The YbjN domain-containing protein from Rothia poses a mixed chemical problem: the site is an exposed β-sheet surface where aromatic and aliphatic side chains lie among charged ones. A binder has to cover the greasy patches while accommodating the polar groups beside them.

Target sequence: MGFFDSALAPAAALQPLTAERLQQALTRLEVNCDEEGGNLIAQFEQGYFFFLLMGKGQLLNIRGTWRGSLPADKLPAASAFAESWNREMVLPKTYPTVFEQDSQQLVIMMAETNYPTGAGLTDEQLDELLSTGISAGLNVFEALNQNLGEA

Starting 92-residue minibinder: SNNMIIFILRIDFFDFEDVDPEEAKKEIKDKVEDVLNQIDSFVKDKKEAEKMKKAVQEAKEKVLKGEKIKSVTVQIAEDKEKDTQSYKLTVN

Predicted starting complex, target first:
């Protein structure tokens, strides 16, 4: 790569993050998305991710939900998994929550990554944040499948 | 199951304990506004949406007055086959 070629190209400008840019980025990454409640969702075998523009576009939240679940009496094990992950890994922030459906209580595992985007970002930065956030969440889900059992 | 989509909206108020008090108030208000908007986006039953939003706003006001509320969680489960939703709100 020639120095003069790089010096002549304009640097990519930081642009506000919008829902349109978010959808375009997921398309570039070849991530198939649908909408639920007006928000983009990407579904994988191990879990699914919502992509949320929060803080009036100042925060990108990549919110992953593990597709498996655990019985409620496994909450201590789920908490220990999440604490170990959060201590050892930079991304994502992982936590259990108790989900109730049809009078059953189940442990659901969440994997969230938050990015401050209020200063704007380039398309390359956006693609990297999305790819990293999705990959980090999928790594949690695979570790859950391998270590805690039922997907 | 594969026919269920679960959406969890959570505010952990202890995330703001180490933040400058005025910045914490702003962050709490912004986060609550995001959650209120997401309730409107995901919750199909308008009466349930209003009940949840009211509960979240009340928790916000209590925290801003100094009450020790740890978190507010809204759970929305959608059964894609039945096209139905169920809801749970928890304040701790």
């Amino acid at each position: 790569m020639g120095f003069f070629d790089s010096a002549l190209a304009p640097a990519a400008a930081l642009q506000p993050l919008t829902a349109e840019r978010l959808q375009q980025a997921l398309t570039r990454l070849e991530v198939n998305c649908d909408e639920e409640g007006g928000n983009l969702i990407a579904q994988f075998e191990q879990g699914y991710f919502f992509f949320l523009l929060m803080g009036k576009g100042q925060l990108l939240n990549i919110r992953g939900t593990w597709r498996g679940s655990l019985p409620a009496d496994k909450l201590p094990a789920a908490s220990a998994f999440a604490e170990s992950w959060n201590r050892e890994m930079v991304l994502p922030k992982t936590y259990p929550t108790v989900f109730e459906q049809d009078s059953q209580q189940l442990v659901i595992m969440m994997a969230e990554t938050n990015y401050p985007t209020g200063a704007g970002l380039t398309d390359e930065q956006l693609d990297e944040l999305l790819s990293t956030g999705i990959s980090a969440g999928l790594n949690v889900f695979e570790a859950l499948n391998q270590n805690l059992g039922e997907a | 199951s594969n026919n269920m989509i679960i959406f969890i909206l959570r505010i952990d108020f202890f995330d703001f304990e180490d933040v400058d008090p005025e910045e914490a108030k702003k962050e709490i208000k912004d986060k609550v506004e995001d959650v209120l908007n997401q309730i409107d986006s995901f919750v199909k039953d308008k009466k349930e949406a209003e009940k949840m939003k009211k509960a979240v706003q009340e928790a916000k006001e209590k925290v801003l007055k100094g009450e020790k509320i740890k978190s507010v969680t809204v759970q929305i489960a959608e059964d894609k086959e039945k096209d139905t939703q169920s809801y749970k709100l928890t304040v701790n």

At the start, the binder's first strand made backbone hydrogen bonds to target Tyr48 and Arg63, with its second helix and other strands adding contacts nearby. All structures and outcomes here were computed by a predictive model, and none was confirmed by experiment. Each trial was made on the best design so far, called the parent.

## Trial 1: E78H

Glu78, on the binder's second strand, sat close to the like charge of target Glu36. Histidine was predicted to strengthen binding and was kept. His78 packed against Glu36 and hydrogen-bonded to it, probably turning a repulsion into an attraction.

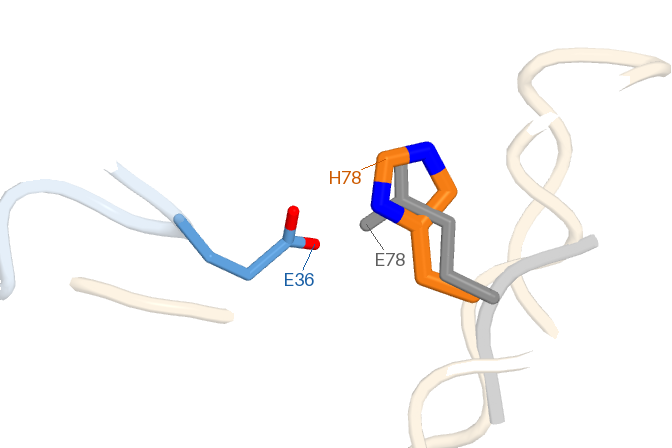
E78H beside target Glu36, with the old side chain gray, the new one orange and the target blue. Dashes in these pictures mark polar contacts in a single prediction; the discussion ignores those that don't recur across predictions.

## Trial 2: L9Q/Q38I

Leu9 on the first strand grazed target Arg63, while Gln38 on the second helix grazed target Leu52, Met54 and Arg63. Predicted affinity was higher, and both substitutions were carried forward. Gln9 hydrogen-bonded to Arg63, whereas Ile38 only brushed Met54. The new bond is a plausible cause, though neither change was tested alone.

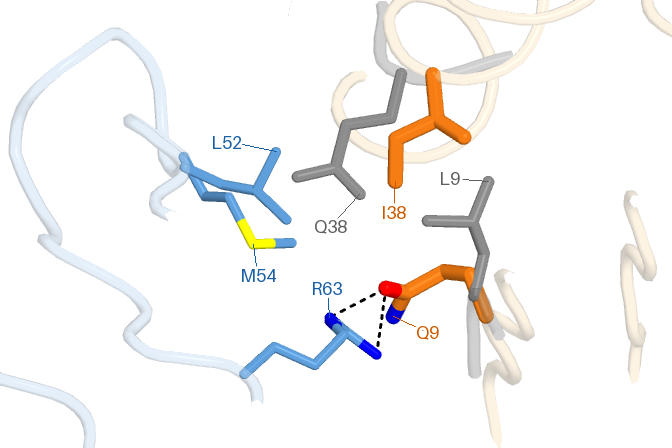
L9Q/Q38I with target Leu52, Met54 and Arg63.

## Trial 3: H78E

This reversion removed the histidine that touched and hydrogen-bonded to target Glu36. It gave a poorer predicted binder and was dropped. The two carboxylates were neighbors again, supporting the idea that they repel.

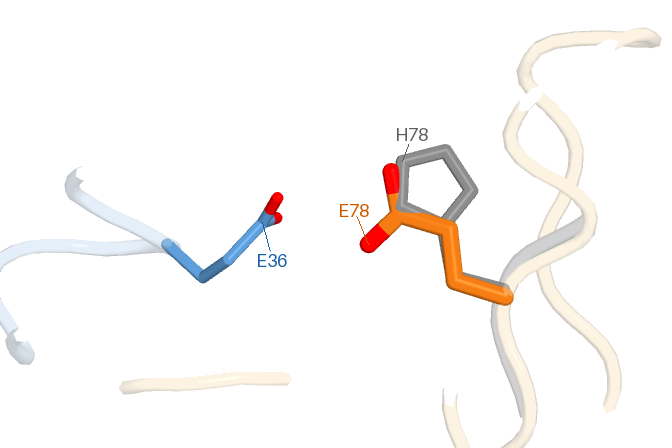
H78E with target Glu36.

## Trial 4: Q9G/E33L

Gln9 hydrogen-bonded to target Arg63, and Glu33 on the second helix formed a salt bridge with target Lys56. The modelled interface deteriorated sharply, so the parent stayed. Both interactions vanished, and glycine may also have loosened the strand. New contacts with target Tyr95 and Lys93 evidently did not compensate.

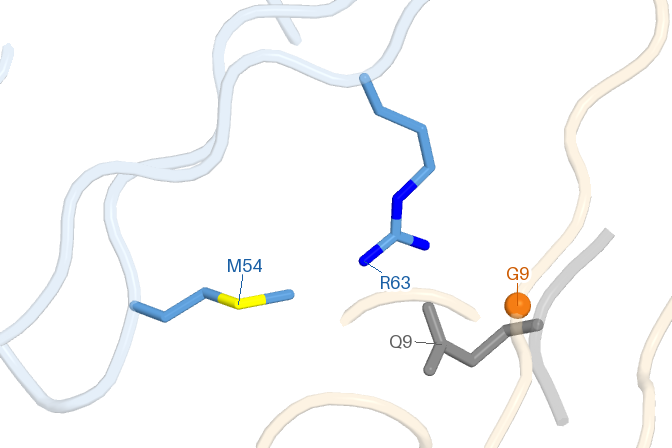
Q9G with target Met54 and Arg63.

## Trial 5: I5F/I8M

On the first strand, Ile5 lay against target Glu36, Ile41, Tyr48 and Phe50. Ile8 touched target Thr97 and Phe99, its backbone bonded to Arg63. The pair was predicted to be damaging and was discarded. Binder Phe5 reached target Gln43 but lost Phe50, and Met8 lost Phe99. The longer side chains may have fitted less well, and both gave up the β-branching that favors strands.

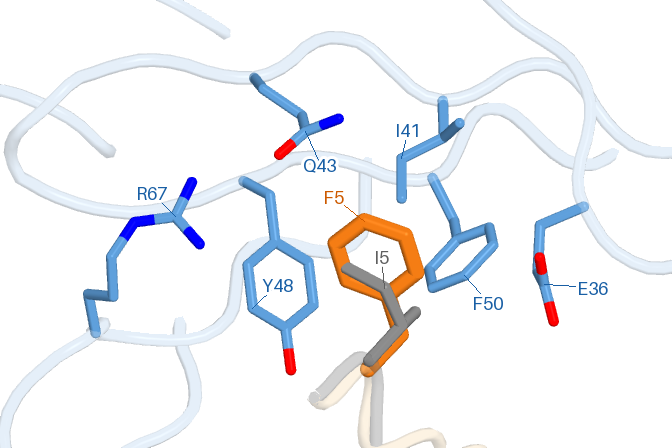
I5F with target Glu36, Ile41, Gln43, Tyr48 and Phe50.

## Trial 6: R10I

Arg10, on the first strand, had no consistent target contact. Isoleucine was predicted to be tolerated but was not adopted. It only skimmed target Tyr95, presumably burying too little surface to matter.

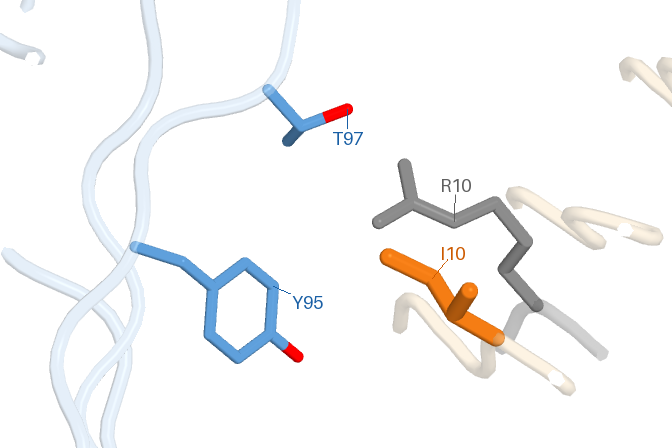
R10I with target Tyr95 and Thr97.

## Trial 7: D15E/F42M

Asp15 on the first helix had no lasting contact, while Phe42 on the second rested on target Glu36, Gly37, Asn39 and Phe50. Predicted affinity was about the same, and the parent stood. Glu15 gained a salt bridge to target Lys93, and Met42 kept all but the Asn39 contact. The effects may have been small or may have cancelled.

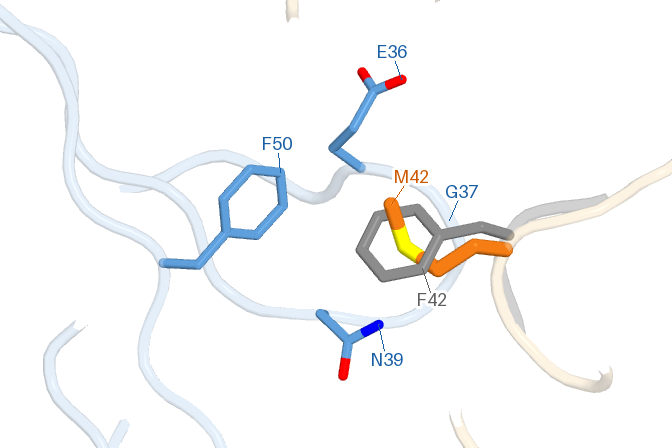
F42M with target Glu36, Gly37, Asn39 and Phe50.

## Trial 8: M4L/A77G

Met4 on the first strand lightly touched target Tyr48 and Gln101, and Ala77 on the second sat against target Phe99. Predicted binding hardly changed, and neither substitution was kept. Both new residues made only glancing contacts, suggesting that the original side chains contributed little.

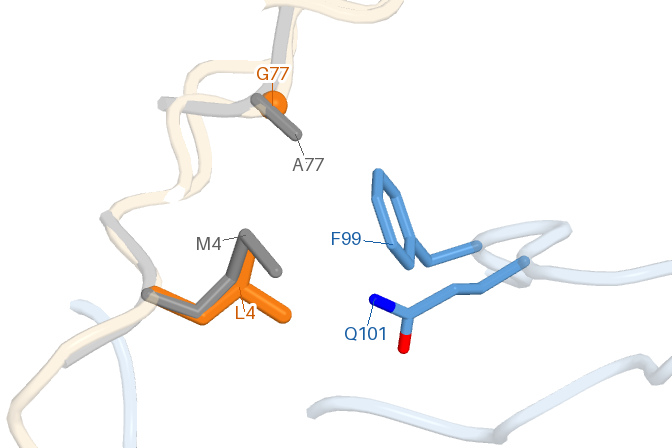
M4L/A77G with target Phe99 and Gln101.

## Trial 9: F7M/F42M

Phe7 on the first strand covered target Phe50, Leu52 and Arg63, and binder Phe42 met Phe50 too, along with target Glu36, Gly37 and Asn39. The modelled interface improved, making this the parent. Met7 retained Phe50 and Leu52, Met42 again lost only Asn39, and binder Ile38 settled against Leu52. Flexible methionines may have let strand and helix share this patch more closely. The neutral result with F42M in trial 7 points toward F7M or the combination, without isolating either.

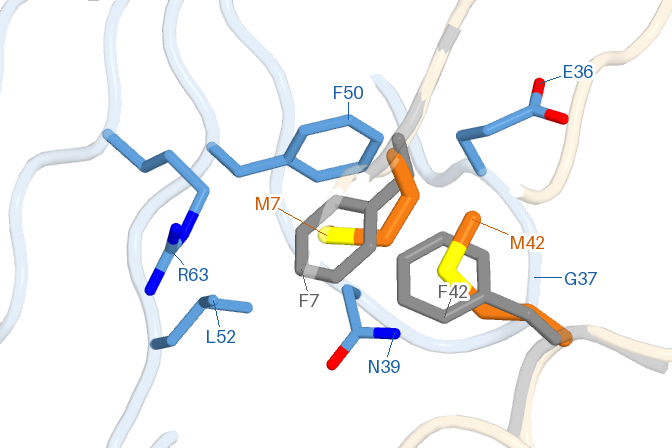
F7M/F42M with target Glu36, Gly37, Asn39, Phe50, Leu52 and Arg63.

## Trial 10: I6P/Q9L

Ile6 made a backbone hydrogen bond to target Tyr48 and leaned on Phe99. In this parent, Gln9 only brushed target Leu52, Met54 and Arg63. The substitutions were predicted to weaken binding and were rejected. Pro6 kept the backbone bond and Leu9 lay against Arg63, but packing on target Glu36 and Leu52 was lost elsewhere. Proline may have distorted the strand, and leucine's side chain cannot hydrogen-bond to arginine.

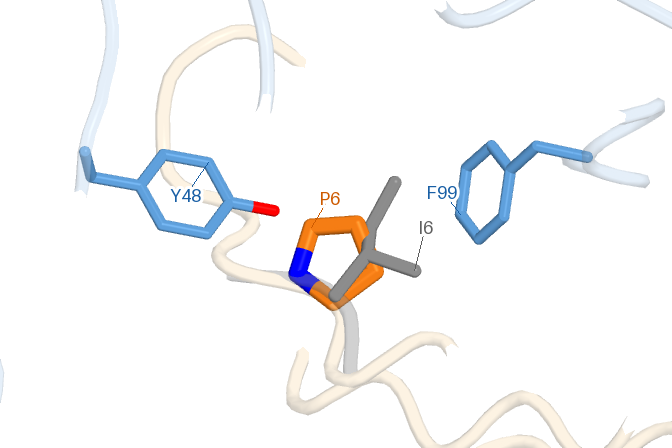
I6P with target Tyr48 and Phe99.

## Trial 11: I8T/E23K

Ile8 now touched target Thr97 and Met110, still bonded through its backbone to Arg63, while Glu23 on the second helix had no stable contact. The result was a better predicted binder and became the parent. Thr8 kept the same partners and Lys23 found none, so their contacts do not explain the gain. Elsewhere, binder Ile6 reached target Ile108 and binder Lys88 reached target Phe99, perhaps reflecting a subtle shift in fit.

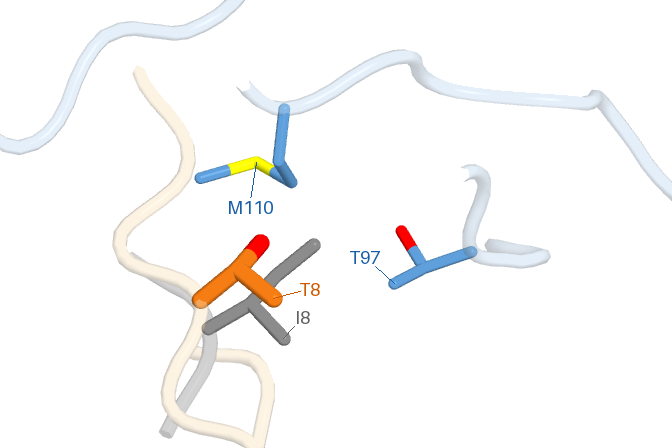
I8T with target Thr97 and Met110.

## Trial 12: S41T

Ser41 on the second helix skimmed target Gly37 and Asn39. Threonine left predicted affinity about level and was not retained. It added only a faint contact with target Gly38, as might be expected at the rim of an interface.

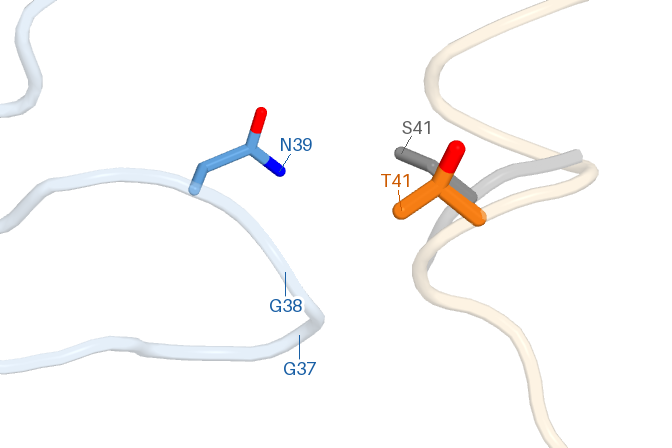
S41T with target Gly37, Gly38 and Asn39.

## Trial 13: M7I

Met7 lay across target Phe50 and Leu52. Predicted affinity was lower with isoleucine, so methionine stayed. Ile7 had the same partners, leaving the cause unclear, though a stiffer, branched side chain may follow this surface less well.

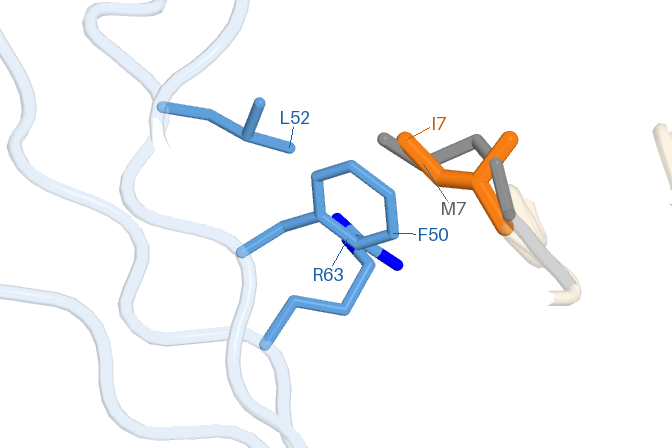
M7I with target Phe50, Leu52 and Arg63.

## Trial 14: I5N/T8V

Ile5 touched target Glu36, Ile41, Tyr48 and Phe50, and Thr8 touched target Thr97 and Met110. The pair was predicted to be tolerated, and the parent remained. Asn5 lost the aromatic contacts but hydrogen-bonded to target Glu36 and Gln43, possibly an even trade. Val8 preserved threonine's contacts, hinting that shape matters more there than the hydroxyl.

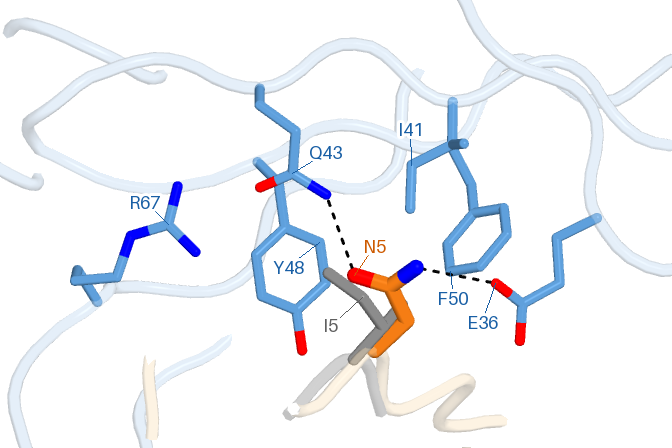
I5N with target Glu36, Ile41, Gln43, Tyr48 and Phe50.

## Trial 15: R10S

By now, Arg10 rested on target Tyr95 and hydrogen-bonded to the backbone of Pro96. Serine made no clear difference to predicted binding and was not kept. Both contacts disappeared, so they were probably worth little.

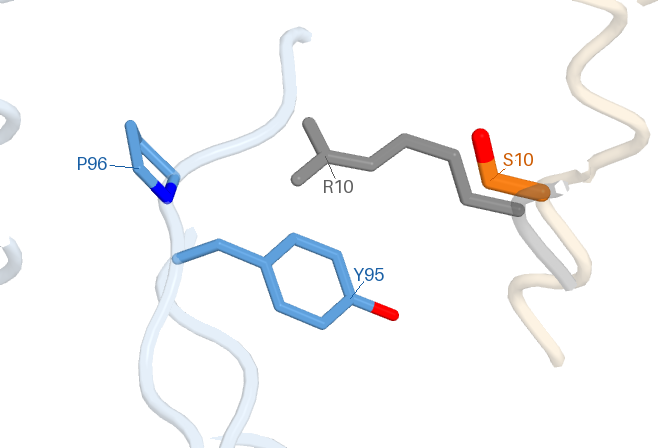
R10S with target Tyr95 and Pro96.

## Trial 16: R10F/D12N

Arg10 held those same contacts, and Asp12, further along the strand, formed a salt bridge with target Lys93. The variant was a comparable predicted binder and did not replace the parent. Phe10 lay on target Tyr95, while Asn12 lost the bridge. Exposed ion pairs often add little, which may apply here.

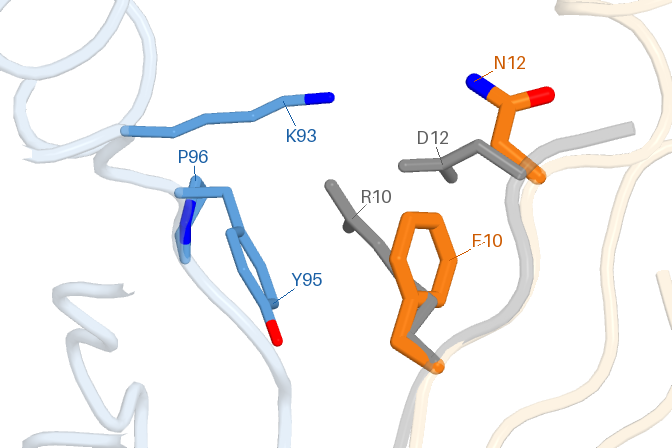
R10F/D12N with target Lys93, Tyr95 and Pro96.

## Trial 17: D34T/A77P

Asp34 on the second helix touched target Met54 and hydrogen-bonded to the backbone of Gly55, and Ala77 sat against target Phe99. The pair was predicted to be severely damaging and was discarded. Both new residues kept the packing, but the Gly55 bond was lost. That loss, strain from proline in the second strand, or both could be responsible.

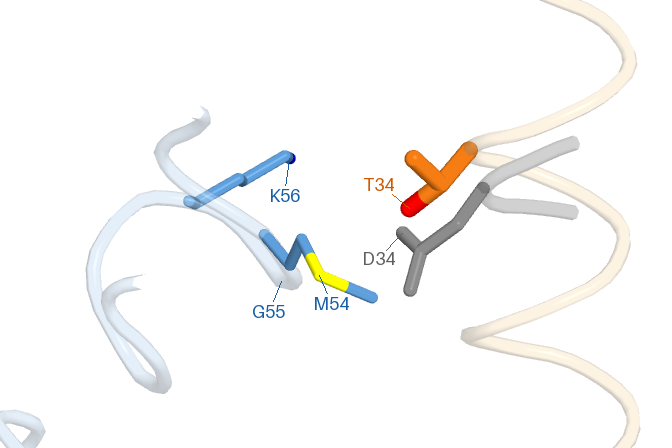
D34T with target Met54, Gly55 and Lys56.

## What this target wants

The best design came from trial 11. It carried F7M/I8T/L9Q/E23K/Q38I/F42M/E78H and was a far better predicted binder than the start, with a confidently modelled interface.

Final sequence: SNNMIIMTQRIDFFDFEDVDPEKAKKEIKDKVEDVLNIIDSMVKDKKEAEKMKKAVQEAKEKVLKGEKIKSVTVQIAHDKEKDTQSYKLTVN

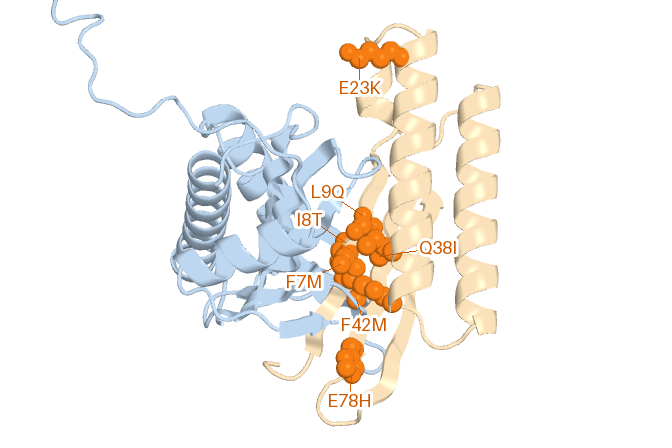
The final complex, with the target pale blue, the binder pale orange and the substituted side chains as orange spheres.

The predictions favor an interface carried by binder positions 5 to 9, with backbone bonds to target Tyr48 and Arg63. Methionine was preferred over isoleucine at 7, against target Phe50 and Leu52. Less certainly, since they were tested in pairs, the predictions favor isoleucine or asparagine at 5, isoleucine at 6, a small β-branched residue at 8 and glutamine at 9.

Around that strand, they favor histidine at 78 facing target Glu36, and are consistent with hydrophobic residues at 38 and 42 and acidic ones at 33 and 34 beside the target's Gly55–Lys56 loop. Binder positions 10 and 41 appeared permissive. The clearest thing to avoid is glutamate at 78. Strand prolines, glycine at 9 and longer side chains at 5 and 8 are also suspect, as each appeared in a poorer predicted binder.